A minibinder against a bacterial CoA-binding domain-containing protein

A threonine, offering both a hydroxyl for hydrogen bonding and a methyl group for packing, marks the site where a two-helix minibinder meets its target, a bacterial CoA-binding domain-containing protein. All structures and changes in binding described here are computed, and none has been checked by experiment.

Target sequence: MDDEQIRQILQQYRYVAIVGLSPKEDRPSFQVAQFLKDHGYHIVPVHPQAQTILGEKVYPRLEDIPFAIDIVDVFRRPEDTPAVAESAVRIGAKVLWLQLGIQNEIARSIAETGGLQVIEDRCMKIEYRRLLG

Starting binder: MKKEIEEFQAFIKGVRRTFLKPVAAAEKAGDKKLAKKLNDTYKDVLFDLVKPLTKLLQAEAAQ

In silico complex, binder last:
Amino acid sequence: MDDEQIRQILQQYRYVAIVGLSPKEDRPSFQVAQFLKDHGYHIVPVHPQAQTILGEKVYPRLEDIPFAIDIVDVFRRPEDTPAVAESAVRIGAKVLWLQLGIQNEIARSIAETGGLQVIEDRCMKIEYRRLLG
Amino acid sequence: MKKEIEEFQAFIKGVRRTFLKPVAAAEKAGDKKLAKKLNDTYKDVLFDLVKPLTKLLQAEAAQ
Repeated sequence: MDDEQIRQILQQYRYVAIVGLSPKEDRPSFQVAQFLKDHGYHIVPVHPQAQTILGEKVYPRLEDIPFAIDIVDVFRRPEDTPAVAESAVRIGAKVLWLQLGIQNEIARSIAETGGLQVIEDRCMKIEYRRLLG
Repeated sequence: MKKEIEEFQAFIKGVRRTFLKPVAAAEKAGDKKLAKKLNDTYKDVLFDLVKPLTKLLQAEAAQ
């Protein structure tokens, strides 16, 4: 995926489900989520424990979110990402975004077959600053 | 990835295209109830197809 495609994704979409969002402020997932919230994105935390993160309601599963999601942004182990890709397809998301150090050919194949664009091994915060900032 | 898995992926993509046309038509017509019903049905069908694809891909990778 080239820079123009990534720029268009970041400009076009606003609803970002963040799978594996840590409530700990020093974690990359929290820092990226805070950045996205500060830059006009509607972040939707997804974590198996019910709680509030960054002032947003936490949903246990992607399927529990009662509104449309554009980007599924993933901070999970690579081996966990095929299941996340299935859920992203089920909810009709547009993009599967696997964060830094996270890539999985099976997850990519599932998501692309389901009609999603796939980004792997990239940080949404870094790409936003590089391409829009 | 085996040829048979690739053919199944192509089949799923074809099913997707078949559903997207009437969903788009209902949305353009402003028929929100029909668009939601078609879109929900489409998502269920698509999920039912990708689940066995996932298992096939995982089995292929384990060989």

The binder has 63 residues, so every higher number below belongs to the target. Its first helix lies against that threonine, Thr113, while its second runs across Glu86, Val89, Arg90, Ile106 and Ile110. Each step makes substitutions in the parent sequence, the best design up to that point.

Step 1 changes Leu46 to Asn and Phe47 to Gly in the second helix. The leucine rests on Val89 and Gly114, the phenylalanine on Glu86 and Arg90. For this variant, predicted affinity falls sharply. No reliable bound arrangement emerges, perhaps because neighbouring nonpolar contacts are removed together.

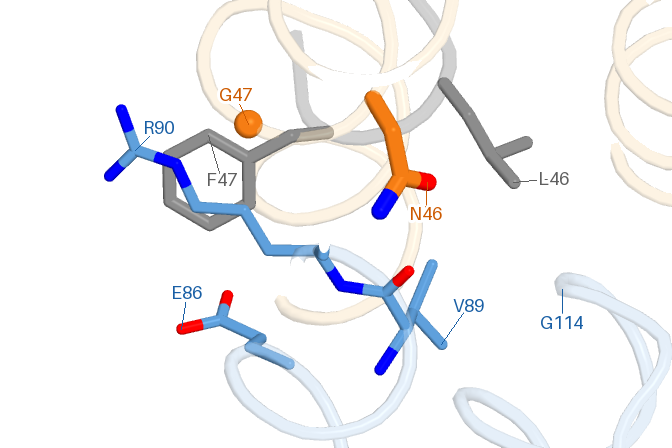
Leu46 to Asn and Phe47 to Gly on the parent pose, with old side chains gray, new ones orange, and target Glu86, Val89, Arg90 and Gly114 blue. Dashes in these pictures mark polar contacts in a single prediction; some don't hold up in repeat predictions, and the text doesn't count them.

Step 2 pairs Phe47 to Gly with Val23 to Ile, at a first-helix position without steady target contact. Binding is predicted to be stronger, and both substitutions enter the parent sequence. The Gly47 backbone hydrogen-bonds to Arg90, Asp48 gains a salt bridge to it, and Lys43 and Val50 extend their packing, while Ile23 stays off the target. Removing the ring may let the helix settle closer, though neither substitution is tested alone.

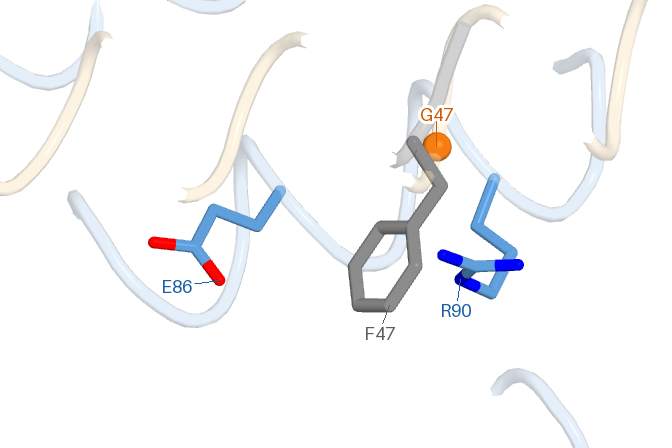
Phe47 to Gly beside target Glu86 and Arg90.

Step 3 changes Val50 to Ser, Pro52 to Ile and Gln58 to Glu in the second helix. Val50 contacts Glu86, Val89 and Ile110, Pro52 has no steady partner, and Gln58 grazes Pro82 and Ile106. Modelling suggests that recognition is about unchanged, and the parent stays. Ser50 keeps only Val89, a loss that new hydrogen bonds from Gln9 and Arg16 may offset.

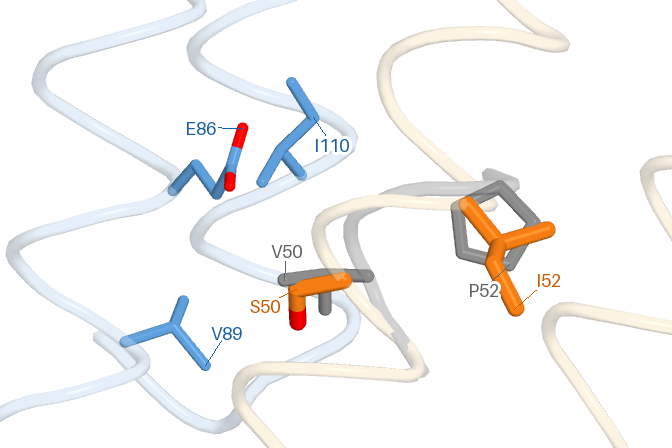
Val50 to Ser and Pro52 to Ile, with target Glu86, Val89 and Ile110.

Step 4 changes Gly47 to Gln, where the backbone bonds to Arg90, and the peripheral Gln58 to Val. The complex is predicted to form far less readily. No dependable placement is found, possibly because a side chain at position 47 obstructs the close approach.

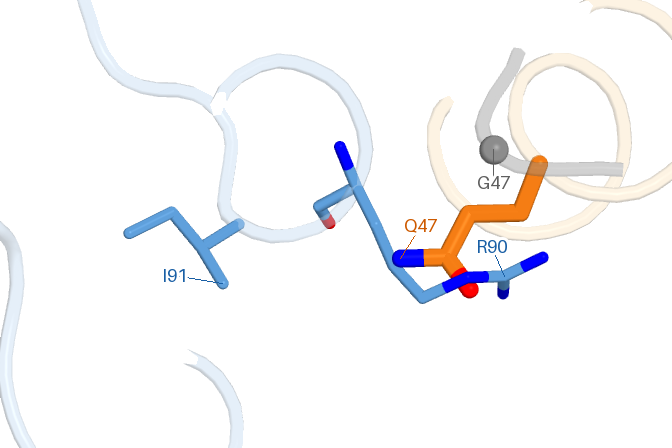
Gly47 to Gln on the parent pose, with target Arg90 and Ile91.

Step 5 changes Tyr42 to Leu, Lys51 to Arg and Thr54 to Ile in the second helix. Tyr42 brushes Gly114, Lys51 lies near the similarly charged Arg90, and Thr54 hydrogen-bonds to Glu86 while touching Ile110. The modelled variant engages the target far less strongly. The binder sits differently, with none of the new residues in steady contact; losing the threonine hydroxyl may contribute.

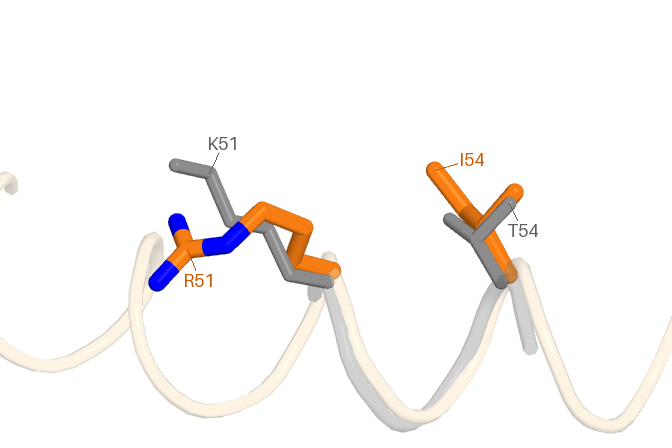
Thr54 to Ile and Lys51 to Arg, with the parent binder laid onto the variant's pose.

Step 6 changes Ile12 to Tyr and Arg16 to Asn, first-helix residues that touch Thr113 and Gly114 respectively. Computed affinity drops steeply, and no credible complex appears. Tyrosine may be too bulky here, or asparagine too short to reach.

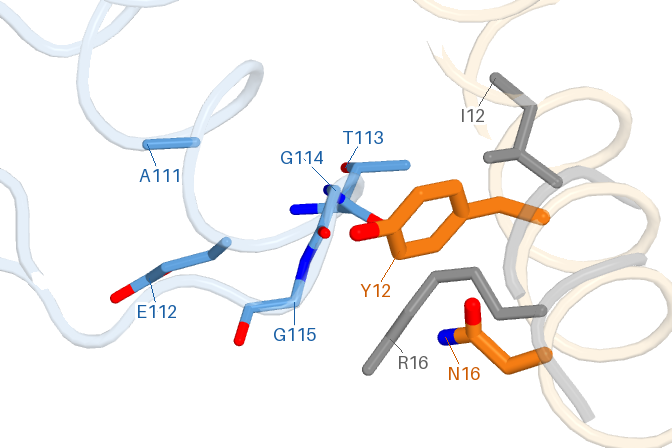
Ile12 to Tyr and Arg16 to Asn on the parent pose, with target Ala111 through Gly115.

Step 7 changes Leu46 to Arg, over Val89 and Gly114, and the peripheral Gln58 to Glu. Predicted binding is much weaker than that of the parent sequence. Arg46 hydrogen-bonds to the backbone of Val89 and Arg90, but Arg16, Lys43 and Val50 lose packing. The new bonds probably cannot repay the cost of placing a charge in a nonpolar spot.

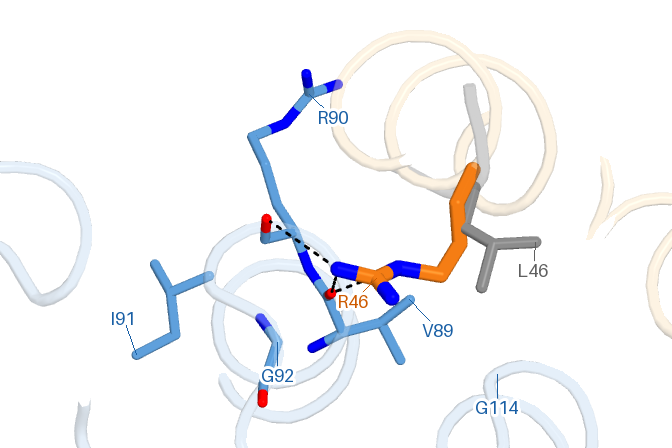
Leu46 to Arg, with target Val89 through Gly92 and Gly114.

Step 8 changes Lys43 to Gly and Val50 to Phe. The lysine lies along Ile91 and Gly92, the valine among Glu86, Val89 and Ile110. Modelling suggests that the pair greatly hinders recognition. Phe50 reaches Thr113, but Gly43 only skims Arg90, and the bonds from Gly47 and Asp48 to that arginine disappear. The ring may wedge the helix away just as the lysine's support is withdrawn.

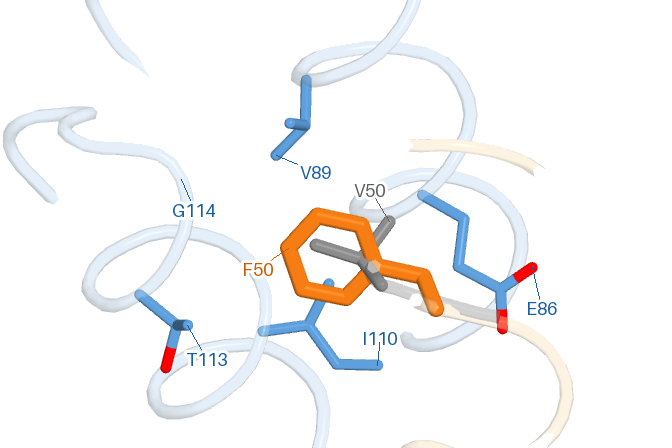
Val50 to Phe, with target Glu86, Val89, Ile110 and Thr113.

Step 9 changes Arg16 to His, against Gly114, and Gly47 to Gln, beside Arg90. The complex is expected to form much less readily, and its geometry is uncertain. Gln47, shared with step 4, is a plausible cause, although histidine may contribute.

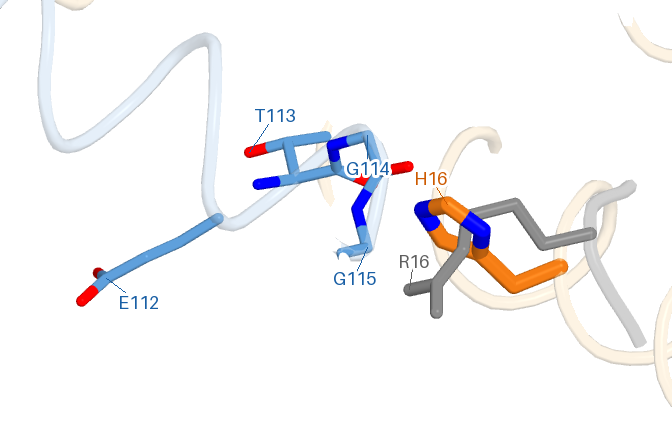
Arg16 to His on the parent pose, with target Glu112 through Gly115.

Step 10 changes Val50 to Ile, Leu53 to Phe and Leu57 to Phe. Along the second helix, Val50 meets the Val89 patch, Leu53 meets Thr113, and Leu57 meets Ile106 and Ser109. The variant is predicted to engage far less strongly. It finds no settled position, suggesting that this face cannot take so much added bulk.

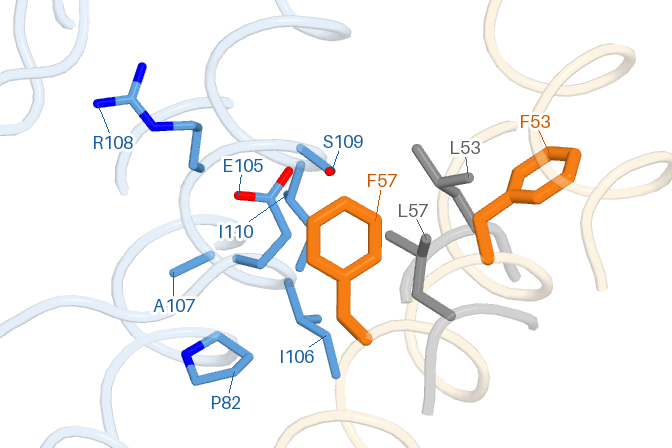
Leu53 to Phe and Leu57 to Phe on the parent pose, with target Pro82 and Glu105 through Ile110.

Step 11 changes Lys43 to Arg, on Ile91 and Gly92, and Asp48 to Arg, at the salt bridge with Arg90. Predicted affinity stays about level, and the parent is retained. Arg43 preserves the packing, Arg90 loses its bonds to positions 47 and 48, and Gln9 gains one to Ser109. The salt bridge therefore appears dispensable.

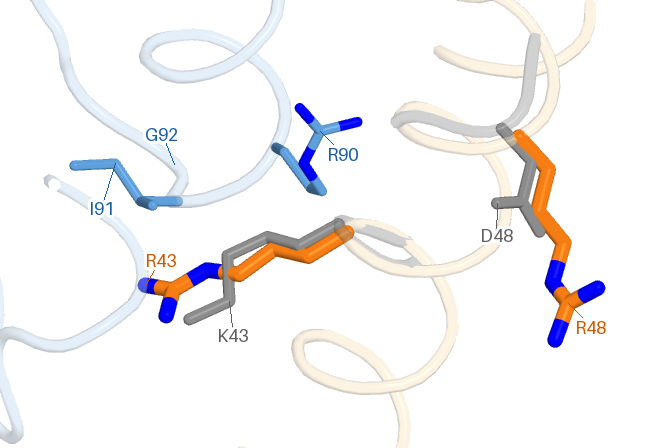
Lys43 to Arg and Asp48 to Arg, with target Arg90, Ile91 and Gly92.

Step 12 changes Gln9 to Ile and Lys51 to His. The first-helix glutamine hydrogen-bonds to Thr113, and the lysine sits near Arg90. Computed binding is far weaker, with no trustworthy arrangement to inspect. Isoleucine's inability to bond with the threonine hydroxyl is one likely reason.

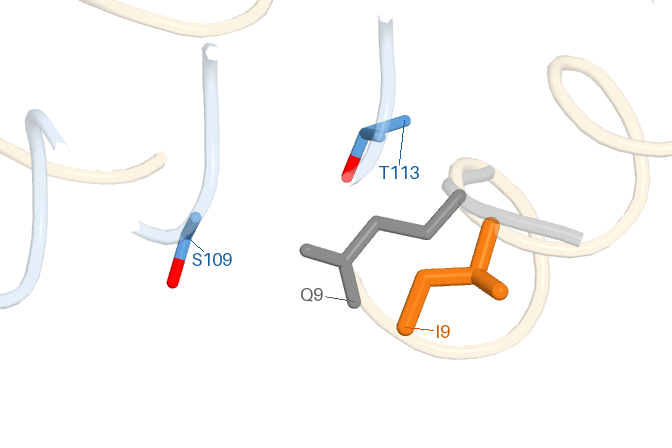
Gln9 to Ile on the parent pose, with target Ser109 and Thr113.

Step 13 changes Leu46 to Met, over Val89 and Gly114, and the peripheral Gln58 to Glu. Modelling suggests that the pair enhances recognition, and both are carried forward. Met46 rests on Gly114, Glu58 remains marginal, Gln9 bonds to Ser109, and Lys51 is no longer close to Arg90. Only position 46 distinguishes this variant from that of step 7, so methionine is favored over arginine, presumably for being uncharged. Its advantage over leucine is not isolated.

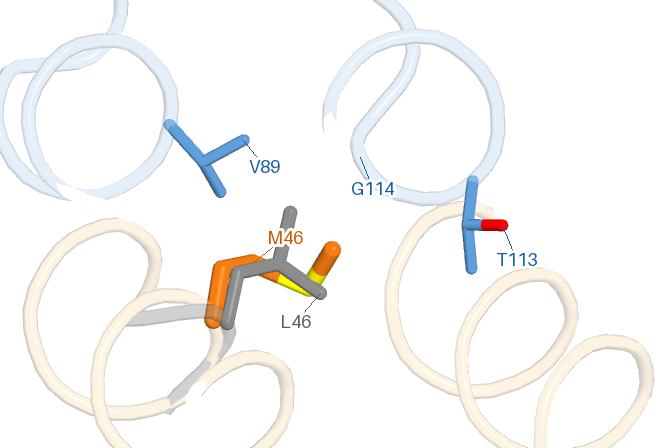
Leu46 to Met, with target Val89, Thr113 and Gly114.

Step 14 changes Ile12 to Val, Tyr42 to Thr and Lys51 to Ala. Ile12 leans on Thr113, while the others graze Gly114 and Glu86 respectively. The complex is predicted to form less readily. Val12 still touches Thr113, but Thr54 loses its packing against Glu86; the smaller side chains may loosen the fit.

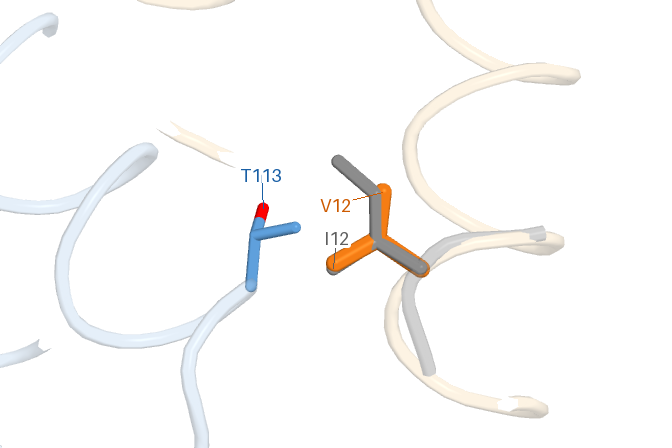
Ile12 to Val beside target Thr113.

Step 15 changes Lys13 to Arg and Pro22 to Ala in the first helix, and Tyr42 to Lys in the second. Lys13 contacts Thr113, Pro22 has no steady partner, and Tyr42 brushes Gly114. The modelled variant engages more strongly and becomes the parent sequence. Arg13 keeps Thr113, Ala22 and Lys42 make no lasting contact, and Arg16 gains a hydrogen bond to the Gly114 backbone. Replacing proline may regularize the helix, but the credit cannot be divided.

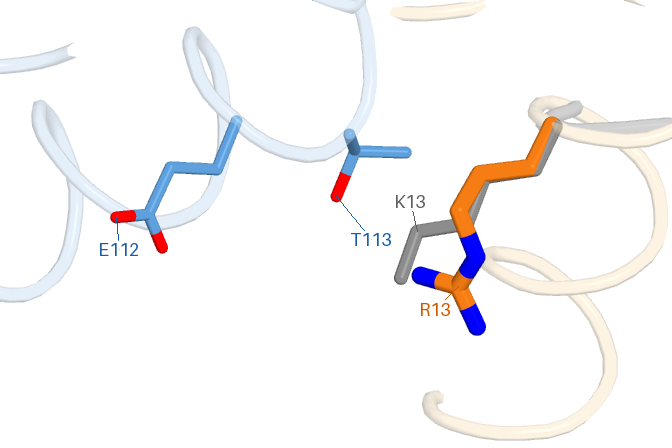
Lys13 to Arg, with target Glu112 and Thr113.

Step 16 changes Arg16 to His, Gly47 to Phe and Lys51 to His. Arg16 bonds to Gly114 and touches Gly115, Gly47 now only skims Val89 and Arg90, and Lys51 grazes Glu86. Predicted affinity falls. Phe47 meets Arg90 and His51 bonds to Glu86, but His16 keeps only Gly115, Gln9 releases Ser109, and Val50 leaves Glu86. These losses apparently outweigh the gains.

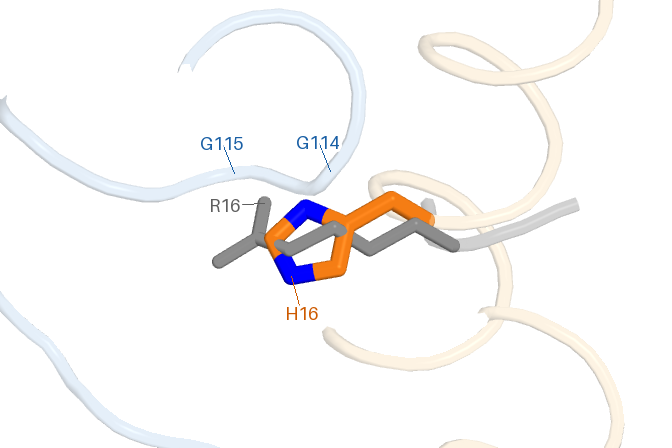
Arg16 to His, with target Gly114 and Gly115.

Step 17 changes Asp44 to Trp, at the fringe of Arg90, and Thr54 to Met, against Glu86 and Ile110. Binding is computed to be much weaker, and no convincing complex results. As in step 5, loss of the hydroxyl is suspect, though the bulky tryptophan could also interfere.

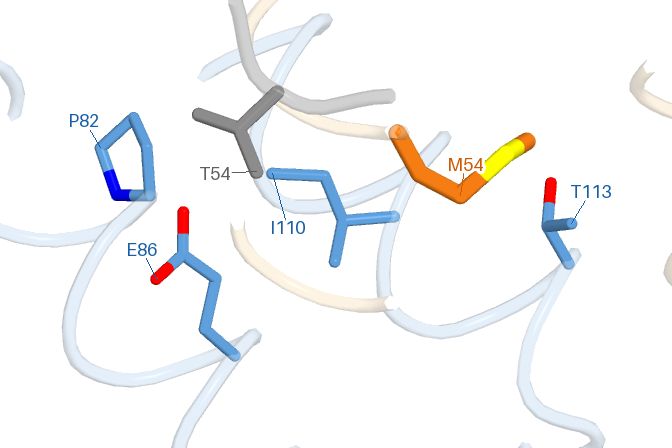
Thr54 to Met on the parent pose, with target Pro82, Glu86, Ile110 and Thr113.

Step 18 changes Arg13 to Gln and Leu53 to Gln, both on Thr113, and Thr54 to Tyr, at Glu86 and Ile110. Modelling suggests that recognition suffers greatly. Both glutamines touch Thr113, and Gln53 gains a hydrogen bond to it as Gln9 loses one. Tyr54 reaches Pro82, Ile106 and Ile110 but abandons Glu86. The extra packing seems a poor exchange for the original hydrogen bonds.

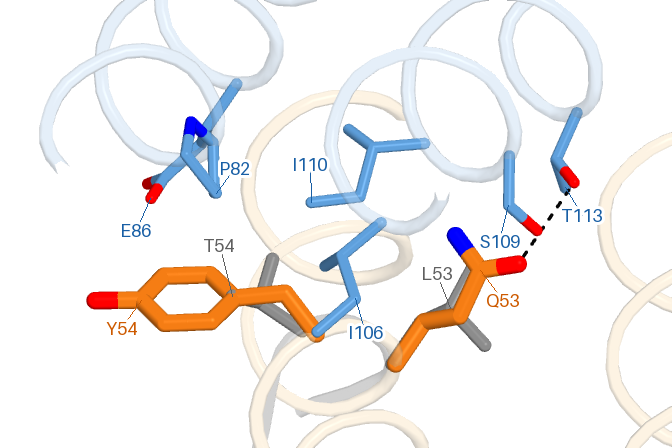
Thr54 to Tyr and Leu53 to Gln, with target Pro82, Glu86, Ile106, Ile110 and Thr113.

Step 19 changes Gly47 to Gln, Lys51 to Ala and Glu58 to Phe, at positions lightly touching Arg90, Glu86 and Ile106 respectively. The variant is predicted to engage far less strongly. Gln47 lies against Arg90 and Phe58 against Pro82 and Ile106, yet Lys43 loses Ile91 and Gly92, and Val50 loses Val89. Added bulk may again lift the helix.

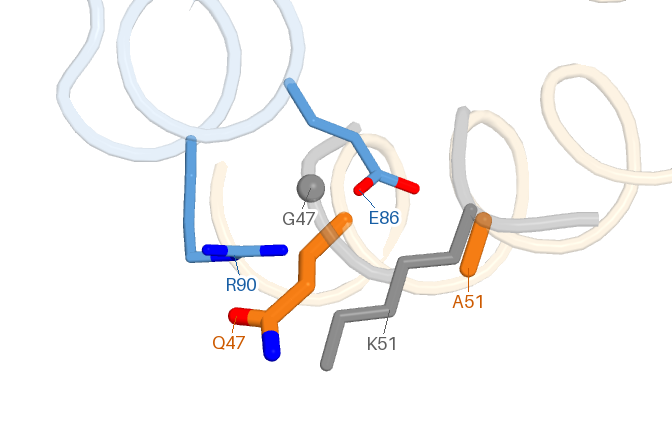
Gly47 to Gln and Lys51 to Ala, with target Glu86 and Arg90.

The best design is that of step 15, which carries Arg13, Ala22, Ile23, Lys42, Met46, Gly47 and Glu58. It is predicted to bind far better than the starting binder, with a confidently modelled interface.

Final sequence: MKKEIEEFQAFIRGVRRTFLKAIAAAEKAGDKKLAKKLNDTKKDVMGDLVKPLTKLLEAEAAQ

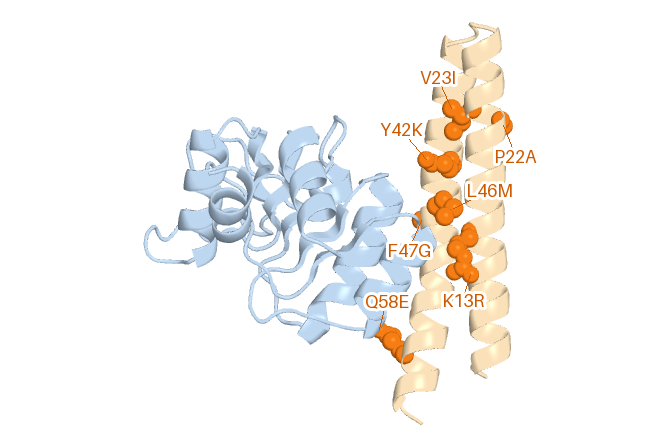
The final complex, with the target pale blue, the binder pale orange, and side chains that differ from the start as orange spheres.

The predictions favor a binder that surrounds target Thr113 with packing from positions 12, 13 and 53, and flanks it with hydrogen bonds: Gln9 to Ser109 and Thr113, and the long Arg16 to the Gly114 backbone. On the second helix they favor lysine or arginine at 43 over Ile91 and Gly92, methionine or leucine at 46, glycine at 47, a compact residue at 50 against Val89, and leucine at 57 against Ile106. Threonine suits position 54, where it bonds to Glu86 while touching Ile110.

The predictions disfavor polar or charged residues at 46, glutamine or phenylalanine at 47, aromatic bulk at 12, 50, 53 or 57, and loss of the hydrogen-bonding side chains at 9, 16 and 54. Because the substitutions come in groups, most of these preferences are inferences. Together they suggest that a close fit of both helices counts for more than any new contact won by a larger side chain.